The target is a FERM domain-containing protein.

Target sequence: MTRTETLRVQRYLREKFGNEDFNVKERRPSDGTAEVLLDDEFIGVVYRDEDDGEVSFAFHMTILDMDLPSTS

Starting antibody Fv, with heavy (HC) and light (LC) chains each numbered sequentially: VH: EVQLVESGGGLVQPGGSLRLSCVASGFTLRLDYMNWVRQAPGKGLEWLSYIRKSESHIYYADSVKGRFTISRDNAKNSMYLQMNSLRAEDTAVYYCVRISRRYLYNLNDPDLISWGQGTLVTVSS VL: DIVMTQSPLSLPVTPGEPASISCRSSQSLLLGDINLLDWYLQKPGQSPQLLIYLASNRFSGVPDRFSGSGSGTDFTLKISRVEAEDVGVYYCMQLKKYLTFGQGTRLEIK

Predicted starting complex, target first:
């Protein structure tokens, strides 16, 4: 992902969730992904997809059973 | 560079207690999946316990539940395993294991999963 | 608990020949489109080291003679040409619900 795309996705997430602690960081070397952090915690990845000249971005946040609070 | 160093192993009598330490460098221990895994002599690997983020994210295998307690000290970037009511079958090499949250996203990083060198615990009369 | 079953448990191999190790889980390891299964090699006297993650992805620095395949409940690790340095015990591990290891497959040169 380019730096411009990264900053635009960051602004979208901050506005969408009302939270300025979202940070979107490009990867080096560039591989079509960007890391999403919330208050320094890595929470997921934005994937850039391009199909027939149309560009889209998918934010994936995987939640494992181990990420859920324990019941006891 | 990510490093994990276990310590605190040794010889202890049945019914005794021992505390293991895992000191981490190169990452923030609180934010990743941190585990204790053991291997009895000549045997396979057995997961024991997991901690991440807060005390509400602590889990134990049935074999050690009630006897072992995982904890951490964020200021020291360290994880601990308090082992009580030790039995002969607890004799093993104990490993601390870090799994990076980046692992789930197929990000080919050199430090996705890290194991310490292990510390030997021997429970014997 | 998710039970992981490996076969064979002992695998003597002539150098240069292929090897194949099977791992079966008692429940699907899929989370969406990803299979939460790893393969580890424990060389003699060493800590386990990651070979394959998420069923089919080769970890950094792992030779391309190692490959992983399968989905859901049935997984395979293949070594296209076994070398002397490949000796050790191979474990599969699931991380969909806590962590569970297979029993291990001891690979030896015969």
């Amino acid at each position: 992902m380019t730096r411009t795309e990264t900053l635009r996705v960051q602004r979208y997430l901050r506005e969408k969730f009302g939270n300025e602690d979202f940070n979107v960081k490009e990867r080096r070397p560039s591989d079509g992904t960007a890391e999403v952090l919330l208050d320094d915690e890595f929470i997921g990845v934005v994937y850039r997809d391009e199909d027939d000249g149309e560009v889209s971005f998918a934010f994936h946040m995987t939640i494992l059973d181990m990420d859920l609070p324990s019941t006891s | 560079e990510v490093q994990l160093v276990e310590s605190g192993g040794g010889l202890v009598q049945p019914g005794g207690s021992l505390r293991l330490s895992c000191v981490a460098s190169g990452f923030t221990l609180r934010l990743d999946y941190m585990n204790w895994v053991r291997q009895a002599p000549g045997k396979g690997l057995e997961w024991l316990s997991y901690i991440r983020k807060s005390e509400s994210h602590i889990y134990y295998a049935d074999s050690v539940k009630g006897r072992f307690t995982i904890s951490r000290d964020n200021a020291k970037n360290s994880m601990y395993l308090q082992m009580n009511s030790l039995r002969a079958e607890d004799t093993a090499v104990y490993y601390c294991v870090r799994i990076s949250r980046r692992y789930l996203y197929n990000l080919n990083d050199p430090d996705l999963i890290s194991w310490g060198q292990g510390t030997l615990v021997t429970v014997s009369s | 608990d998710i039970v992981m079953t490996q076969s064979p448990l002992s695998l003597p191999v002539t150098p240069g020949e292929p090897a194949s190790i099977s791992c079966r889980s008692s429940q699907s390891l899929l989370l969406g489109d990803i299979n939460l299964l790893d393969w580890y090699l424990q060389k003699p006297g060493q800590s386990p080291q990651l070979l394959i993650y998420l069923a089919s992805n080769r970890f950094s620095g792992v030779p391309d003679r190692f490959s992983g395949s399968g989905s859901g409940t049935d997984f395979t690790l293949k070594i296209s040409r076994v070398e002397a340095e490949d000796v050790g015990v191979y474990y599969c591990m699931q991380l969909k619900k806590y962590l569970t290891f297979g029993q291990g497959t001891r690979l030896e040169i015969k």

All structures and binding effects here are computed, not measured: they reflect how a structure prediction model rates each interface.

What happens with HC Y to R at position 33, Y to M at 59 and L to D at 107?

Prediction: Affinity is essentially unchanged, and the starting design remains the baseline. HC R33 trades a hydrogen bond to target D67 for a salt bridge, while HC positions 59 and 107 lose their packing on target S70 and R27.

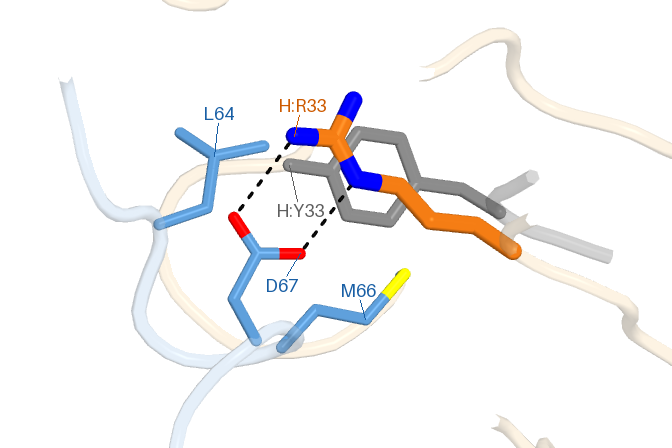
HC Y to R at position 33 (old side chain gray, new orange), with target L64, M66 and D67 (blue). Throughout, dashed lines are the polar contacts of just the one model drawn; the text follows the consensus of the predictions, so the two can differ.

What about HC Y to L at position 59 with LC L to V at 95?

Prediction: The mutant ties with the baseline, which stays. HC position 59 again loses target S70, suggesting that contact is dispensable, and LC V95 only grazes target M66.

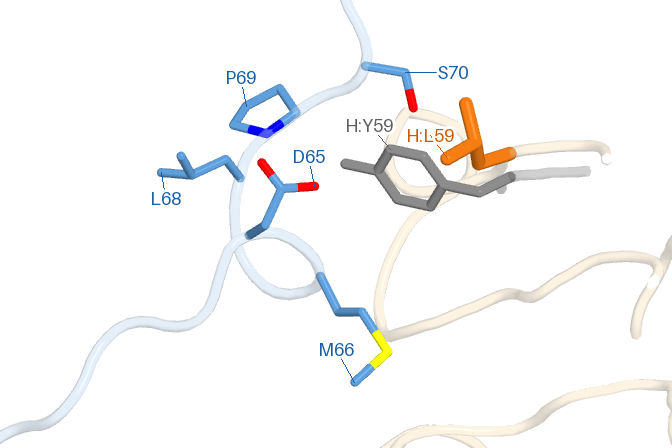
HC Y to L at position 59, near target M66, P69 and S70.

How does HC R to P at position 102 fare with LC L to E at 31?

Prediction: Affinity decreases, and the model cannot place the mutant reliably. HC R102 in CDR-H3 packs on target F42 and pairs with target E35, a salt bridge proline cannot form. The LC substitution, which puts charge near target I63 and L64, may contribute.

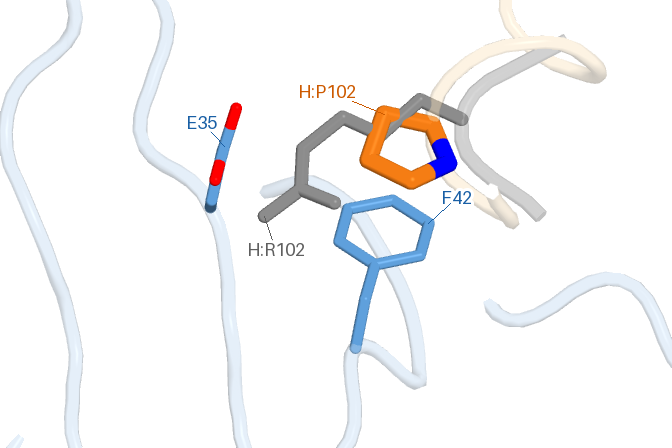
HC R to P at position 102, with target E35 and F42.

What follows from HC R to S at position 102, L to Q at 104 and L to M at 107?

Prediction: The calculation strongly disfavors this mutant and finds no dependable pose. Serine also cannot supply the salt bridge to target E35, and polar glutamine probably suits target L64 less than leucine does.

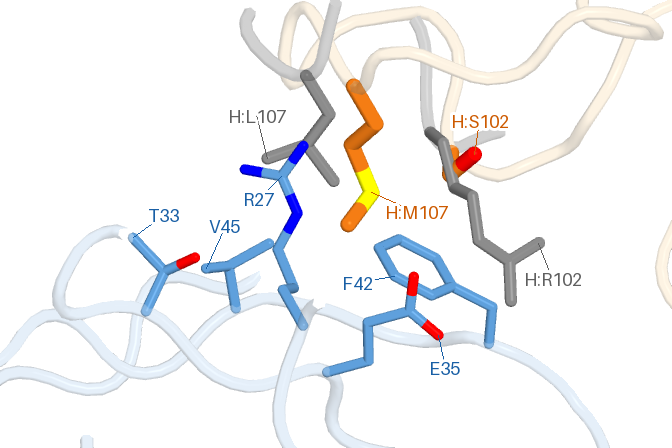
HC R to S at position 102 and L to M at 107, near target R27, E35 and F42.

What do HC K to R at position 53, L to W at 107 and N to W at 108 do?

Prediction: The score hardly moves, so the baseline stands. HC W108 gains packing on target R27, R28 and P29, perhaps offset as HC position 53 loses its salt bridge to target E41 and HC position 107 leaves target R27.

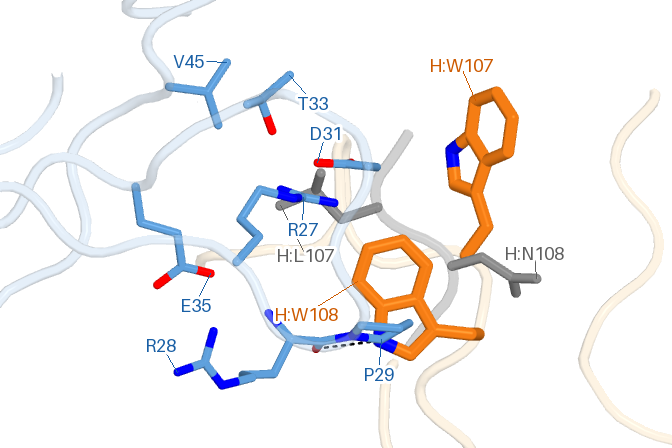
HC L to W at position 107 and N to W at 108, near target R27, R28 and P29.

And HC Y to T at position 50 with LC Y to E at 98?

Prediction: The calculation is indifferent, and neither is kept. HC T50 still packs on target M66 but lacks tyrosine's hydrogen bond to its backbone. LC position 98 loses only marginal contacts.

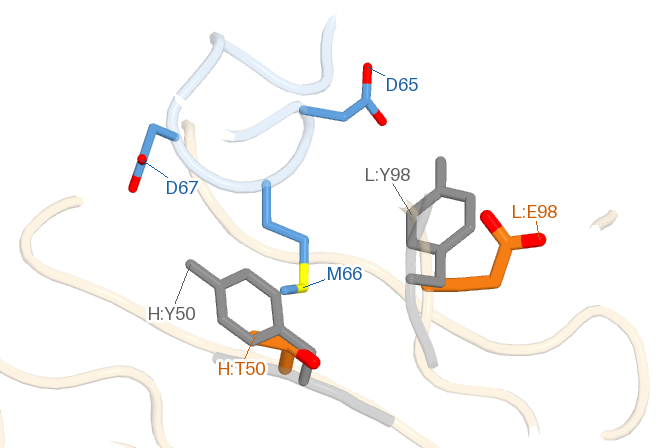
HC Y to T at position 50 and LC Y to E at 98, with target D65, M66 and D67.

What comes of HC L to A at position 104 with LC L to D at 95?

Prediction: Affinity decreases sharply, and the pose is uncertain. Alanine offers less surface than leucine to target T62 and L64, while aspartate brings charge toward hydrophobic target L64 and M66. Either could be responsible.

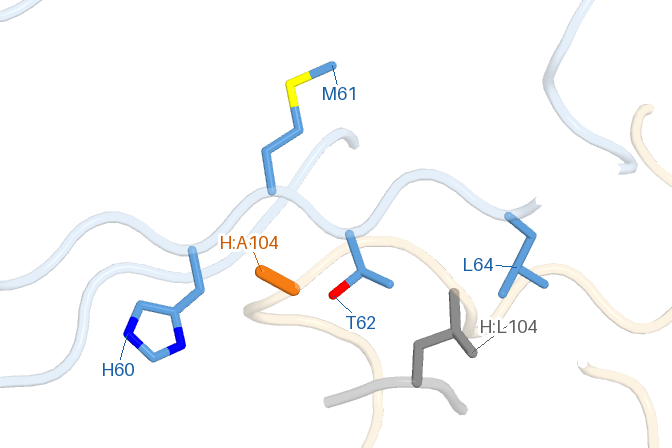
HC L to A at position 104, overlaid on the earlier pose, near target T62 and L64.

How about HC L to Y at position 107 with LC L to F at 31?

Prediction: This mutant is level with the baseline and is set aside. HC Y107 adds hydrogen bonds to target R27 and E35, and LC F31 packs on target T62, but HC Y33 loses target L64. Extra contacts need not bring a net gain.

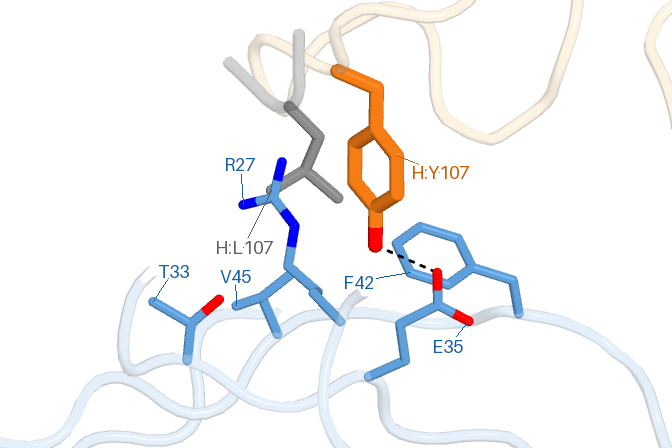
HC L to Y at position 107, near target R27, E35 and F42.

What happens with HC Y to K at position 33, H to N at 57 and Y to K at 105?

Prediction: The mutant is far inferior by the score, with no trustworthy pose. In the baseline, HC Y33 and H57 hold target D67, while HC Y105 lies on target F42, G44, V45 and H60 and hydrogen-bonds to nearby backbone. Lysine is probably a poor replacement for that ring.

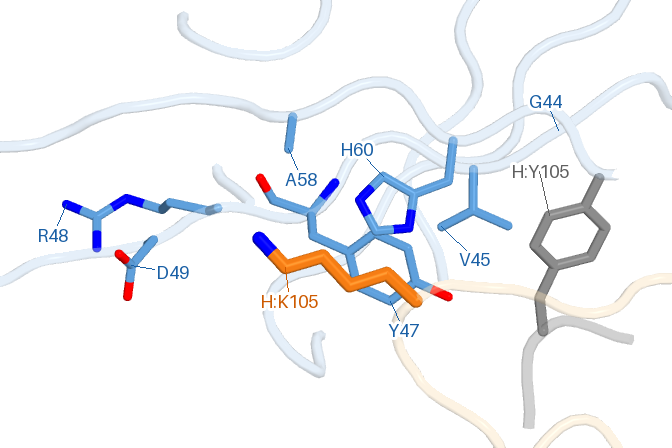
HC Y to K at position 105, overlaid on the earlier pose, near target G44, V45 and H60.

What is the effect of HC R to P at position 101 with LC L to I at 99?

Prediction: Affinity increases, and this becomes the baseline. HC P101 keeps packing on target F42 but gives up a hydrogen bond to its backbone and a salt bridge to target D67. HC L107 gains target V45, while LC position 99 still only brushes target M66. Proline may stiffen CDR-H3 helpfully, though the pair is not separated.

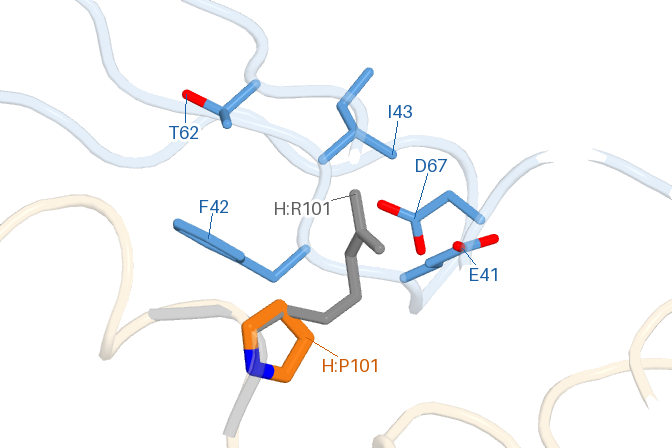
HC R to P at position 101, near target F42 and D67.

What about HC S to T at position 56 and Y to R at 105?

Prediction: Affinity decreases steeply. HC R105 retains target F42 and V45 but loses target G44, H60, T62 and tyrosine's backbone hydrogen bonds, which suggests the site prefers the aromatic residue. HC T56 also loses its bonds to target S70.

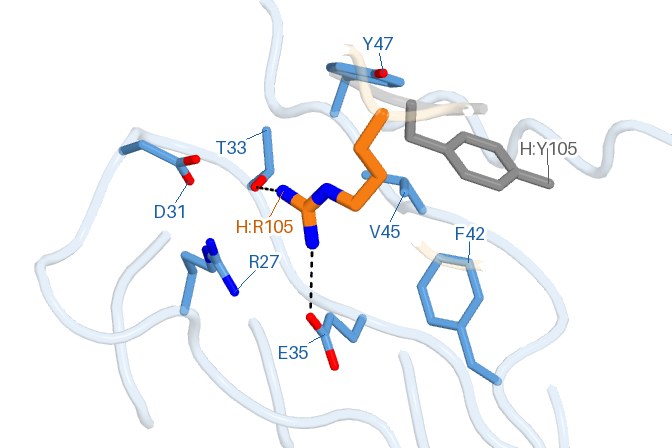
HC Y to R at position 105, near target F42, V45 and Y47.

How does HC L to K at position 31 do with HC S to T at 56?

Prediction: The calculation disfavors the pair. HC K31 adds a hydrogen bond to the backbone of target D40, but HC T56 again releases target S70, and packing on target P69 and V45 is lost. These losses may outweigh the new bond.

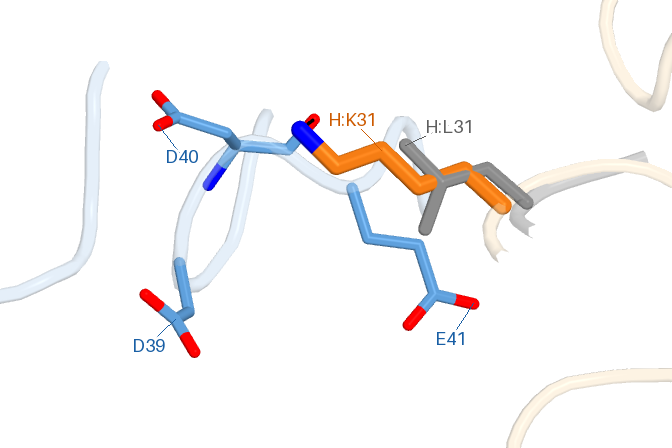
HC L to K at position 31, with target D39, D40 and E41.

What follows from HC R to H at position 30 and L to H at 31?

Prediction: The mutant is superior by the score and is carried forward. In CDR-H1, position 30 loses a salt bridge to target D40, while HC H31 packs on target D40 and E41 as leucine did. Histidine may suit this acidic patch better, but the contacts do not explain the gain.

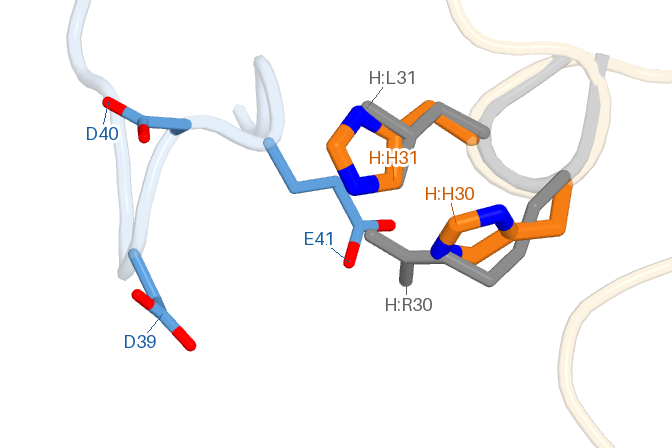
HC R to H at position 30 and L to H at 31, with target D39, D40 and E41.

What do HC L to Y at position 107, HC P to E at 110 and LC Y to G at 98 do?

Prediction: The calculation favors this mutant, which is the new baseline. Where leucine meets only target R27, HC Y107 also covers target F42 and V45 and hydrogen-bonds to target T33. LC I99 now packs on target M66, though HC E110 and LC G98 make little or no contact. The same tyrosine appears in an earlier tie, so its benefit, if any, may depend on context.

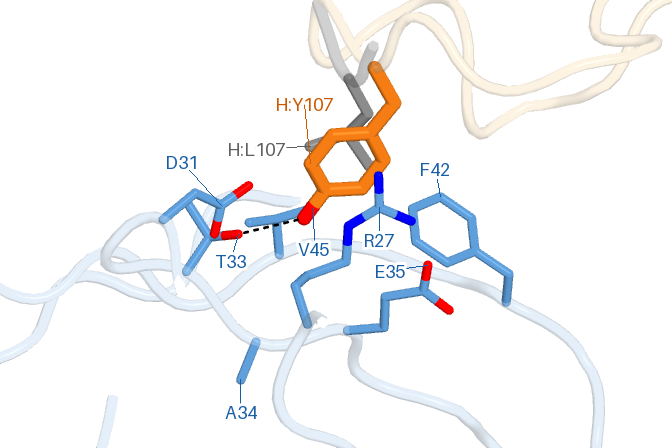
HC L to Y at position 107, near target R27, T33, F42 and V45.

And HC Y to D at position 33 with HC Y to R at 105?

Prediction: Affinity decreases greatly, and no convincing pose emerges. Aspartate would face like-charged target D67 in place of a hydrogen-bonding ring, and arginine again removes the tyrosine that covers target F42 and V45.

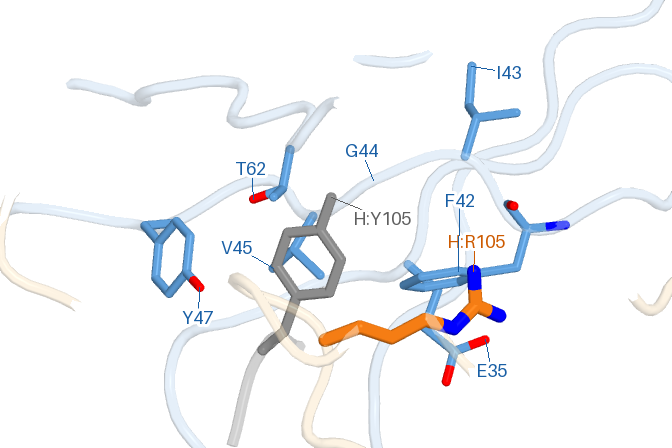
HC Y to R at position 105, overlaid on the earlier pose, near target F42, V45 and T62.

What comes of HC Y to G at position 33, HC Y to F at 50 and LC L to I at 95?

Prediction: The mutant is inferior by the score. Glycine abandons target L64, M66 and D67, HC F50 lacks the hydroxyl that bonds to the target M66 backbone, and LC I95 slips off that methionine. Since an earlier mutant tolerates losing the hydroxyl, glycine is the likelier cause.

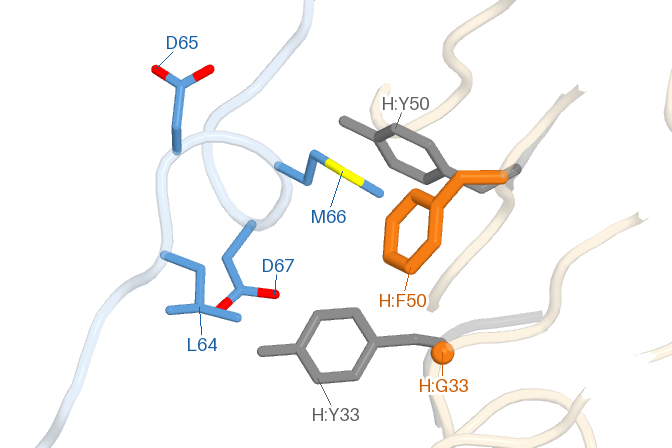
HC Y to G at position 33 and Y to F at 50, near target L64, M66 and D67.

What happens with HC S to Y at position 54, S to D at 56 and I to T at 58?

Prediction: Affinity is about the same, and the baseline stays. In CDR-H2, Y54 gains packing and a hydrogen bond with target E41, while HC positions 56 and 58 leave target S70. HC R52 swaps its salt bridges for contacts with target D67 through P69, so the changes appear to balance.

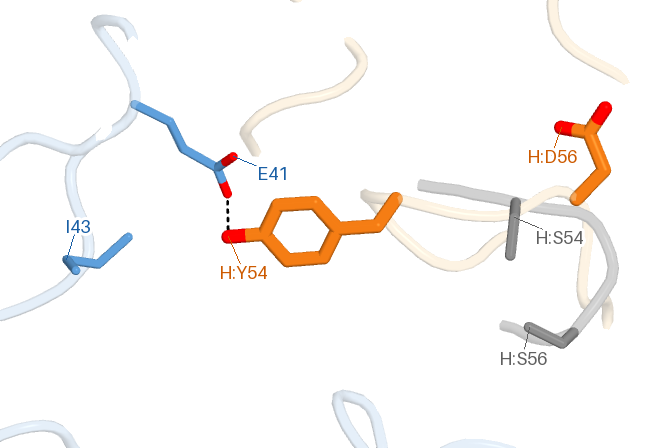
HC S to Y at position 54 and S to D at 56, with the old binder overlaid on the new pose, near target E41 and I43.

Which design is best overall?

Prediction: The last baseline is far superior to the start by the score, with a confidently modelled interface. It carries HC H30, H31, P101, Y107 and E110, plus LC G98 and I99.

Final sequence: VH: EVQLVESGGGLVQPGGSLRLSCVASGFTLHHDYMNWVRQAPGKGLEWLSYIRKSESHIYYADSVKGRFTISRDNAKNSMYLQMNSLRAEDTAVYYCVRISPRYLYNYNDEDLISWGQGTLVTVSS VL: DIVMTQSPLSLPVTPGEPASISCRSSQSLLLGDINLLDWYLQKPGQSPQLLIYLASNRFSGVPDRFSGSGSGTDFTLKISRVEAEDVGVYYCMQLKKGITFGQGTRLEIK

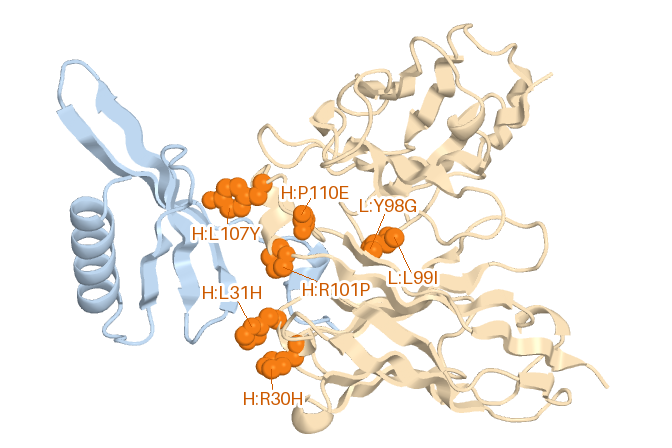
The final complex, with the target pale blue, the binder pale orange and substituted side chains as orange spheres.

What does this target want from a binder?

The predictions favor CDR-H3 rings over target F42 and V45: tyrosine at HC 105, joined in the best design by HC P101 and Y107. They favor arginine at HC 102 for target E35 and leucine at HC 104 for target T62 and L64. Around target L64, M66 and D67, they favor a large hydrogen-bonding side chain at HC 33 and nonpolar support at LC 95. HC H31, R52 and K53 meet acidic target E41, and HC H57 holds target D67 and P69, although CDR-H2 tolerates some rearrangement.

Disfavored mutants put lysine or arginine at HC 105, replace HC R102 or L104, put glycine, aspartate or lysine at HC 33, threonine at HC 56 or aspartate at LC 95. These substitutions always come with others, so their individual effects remain inferences.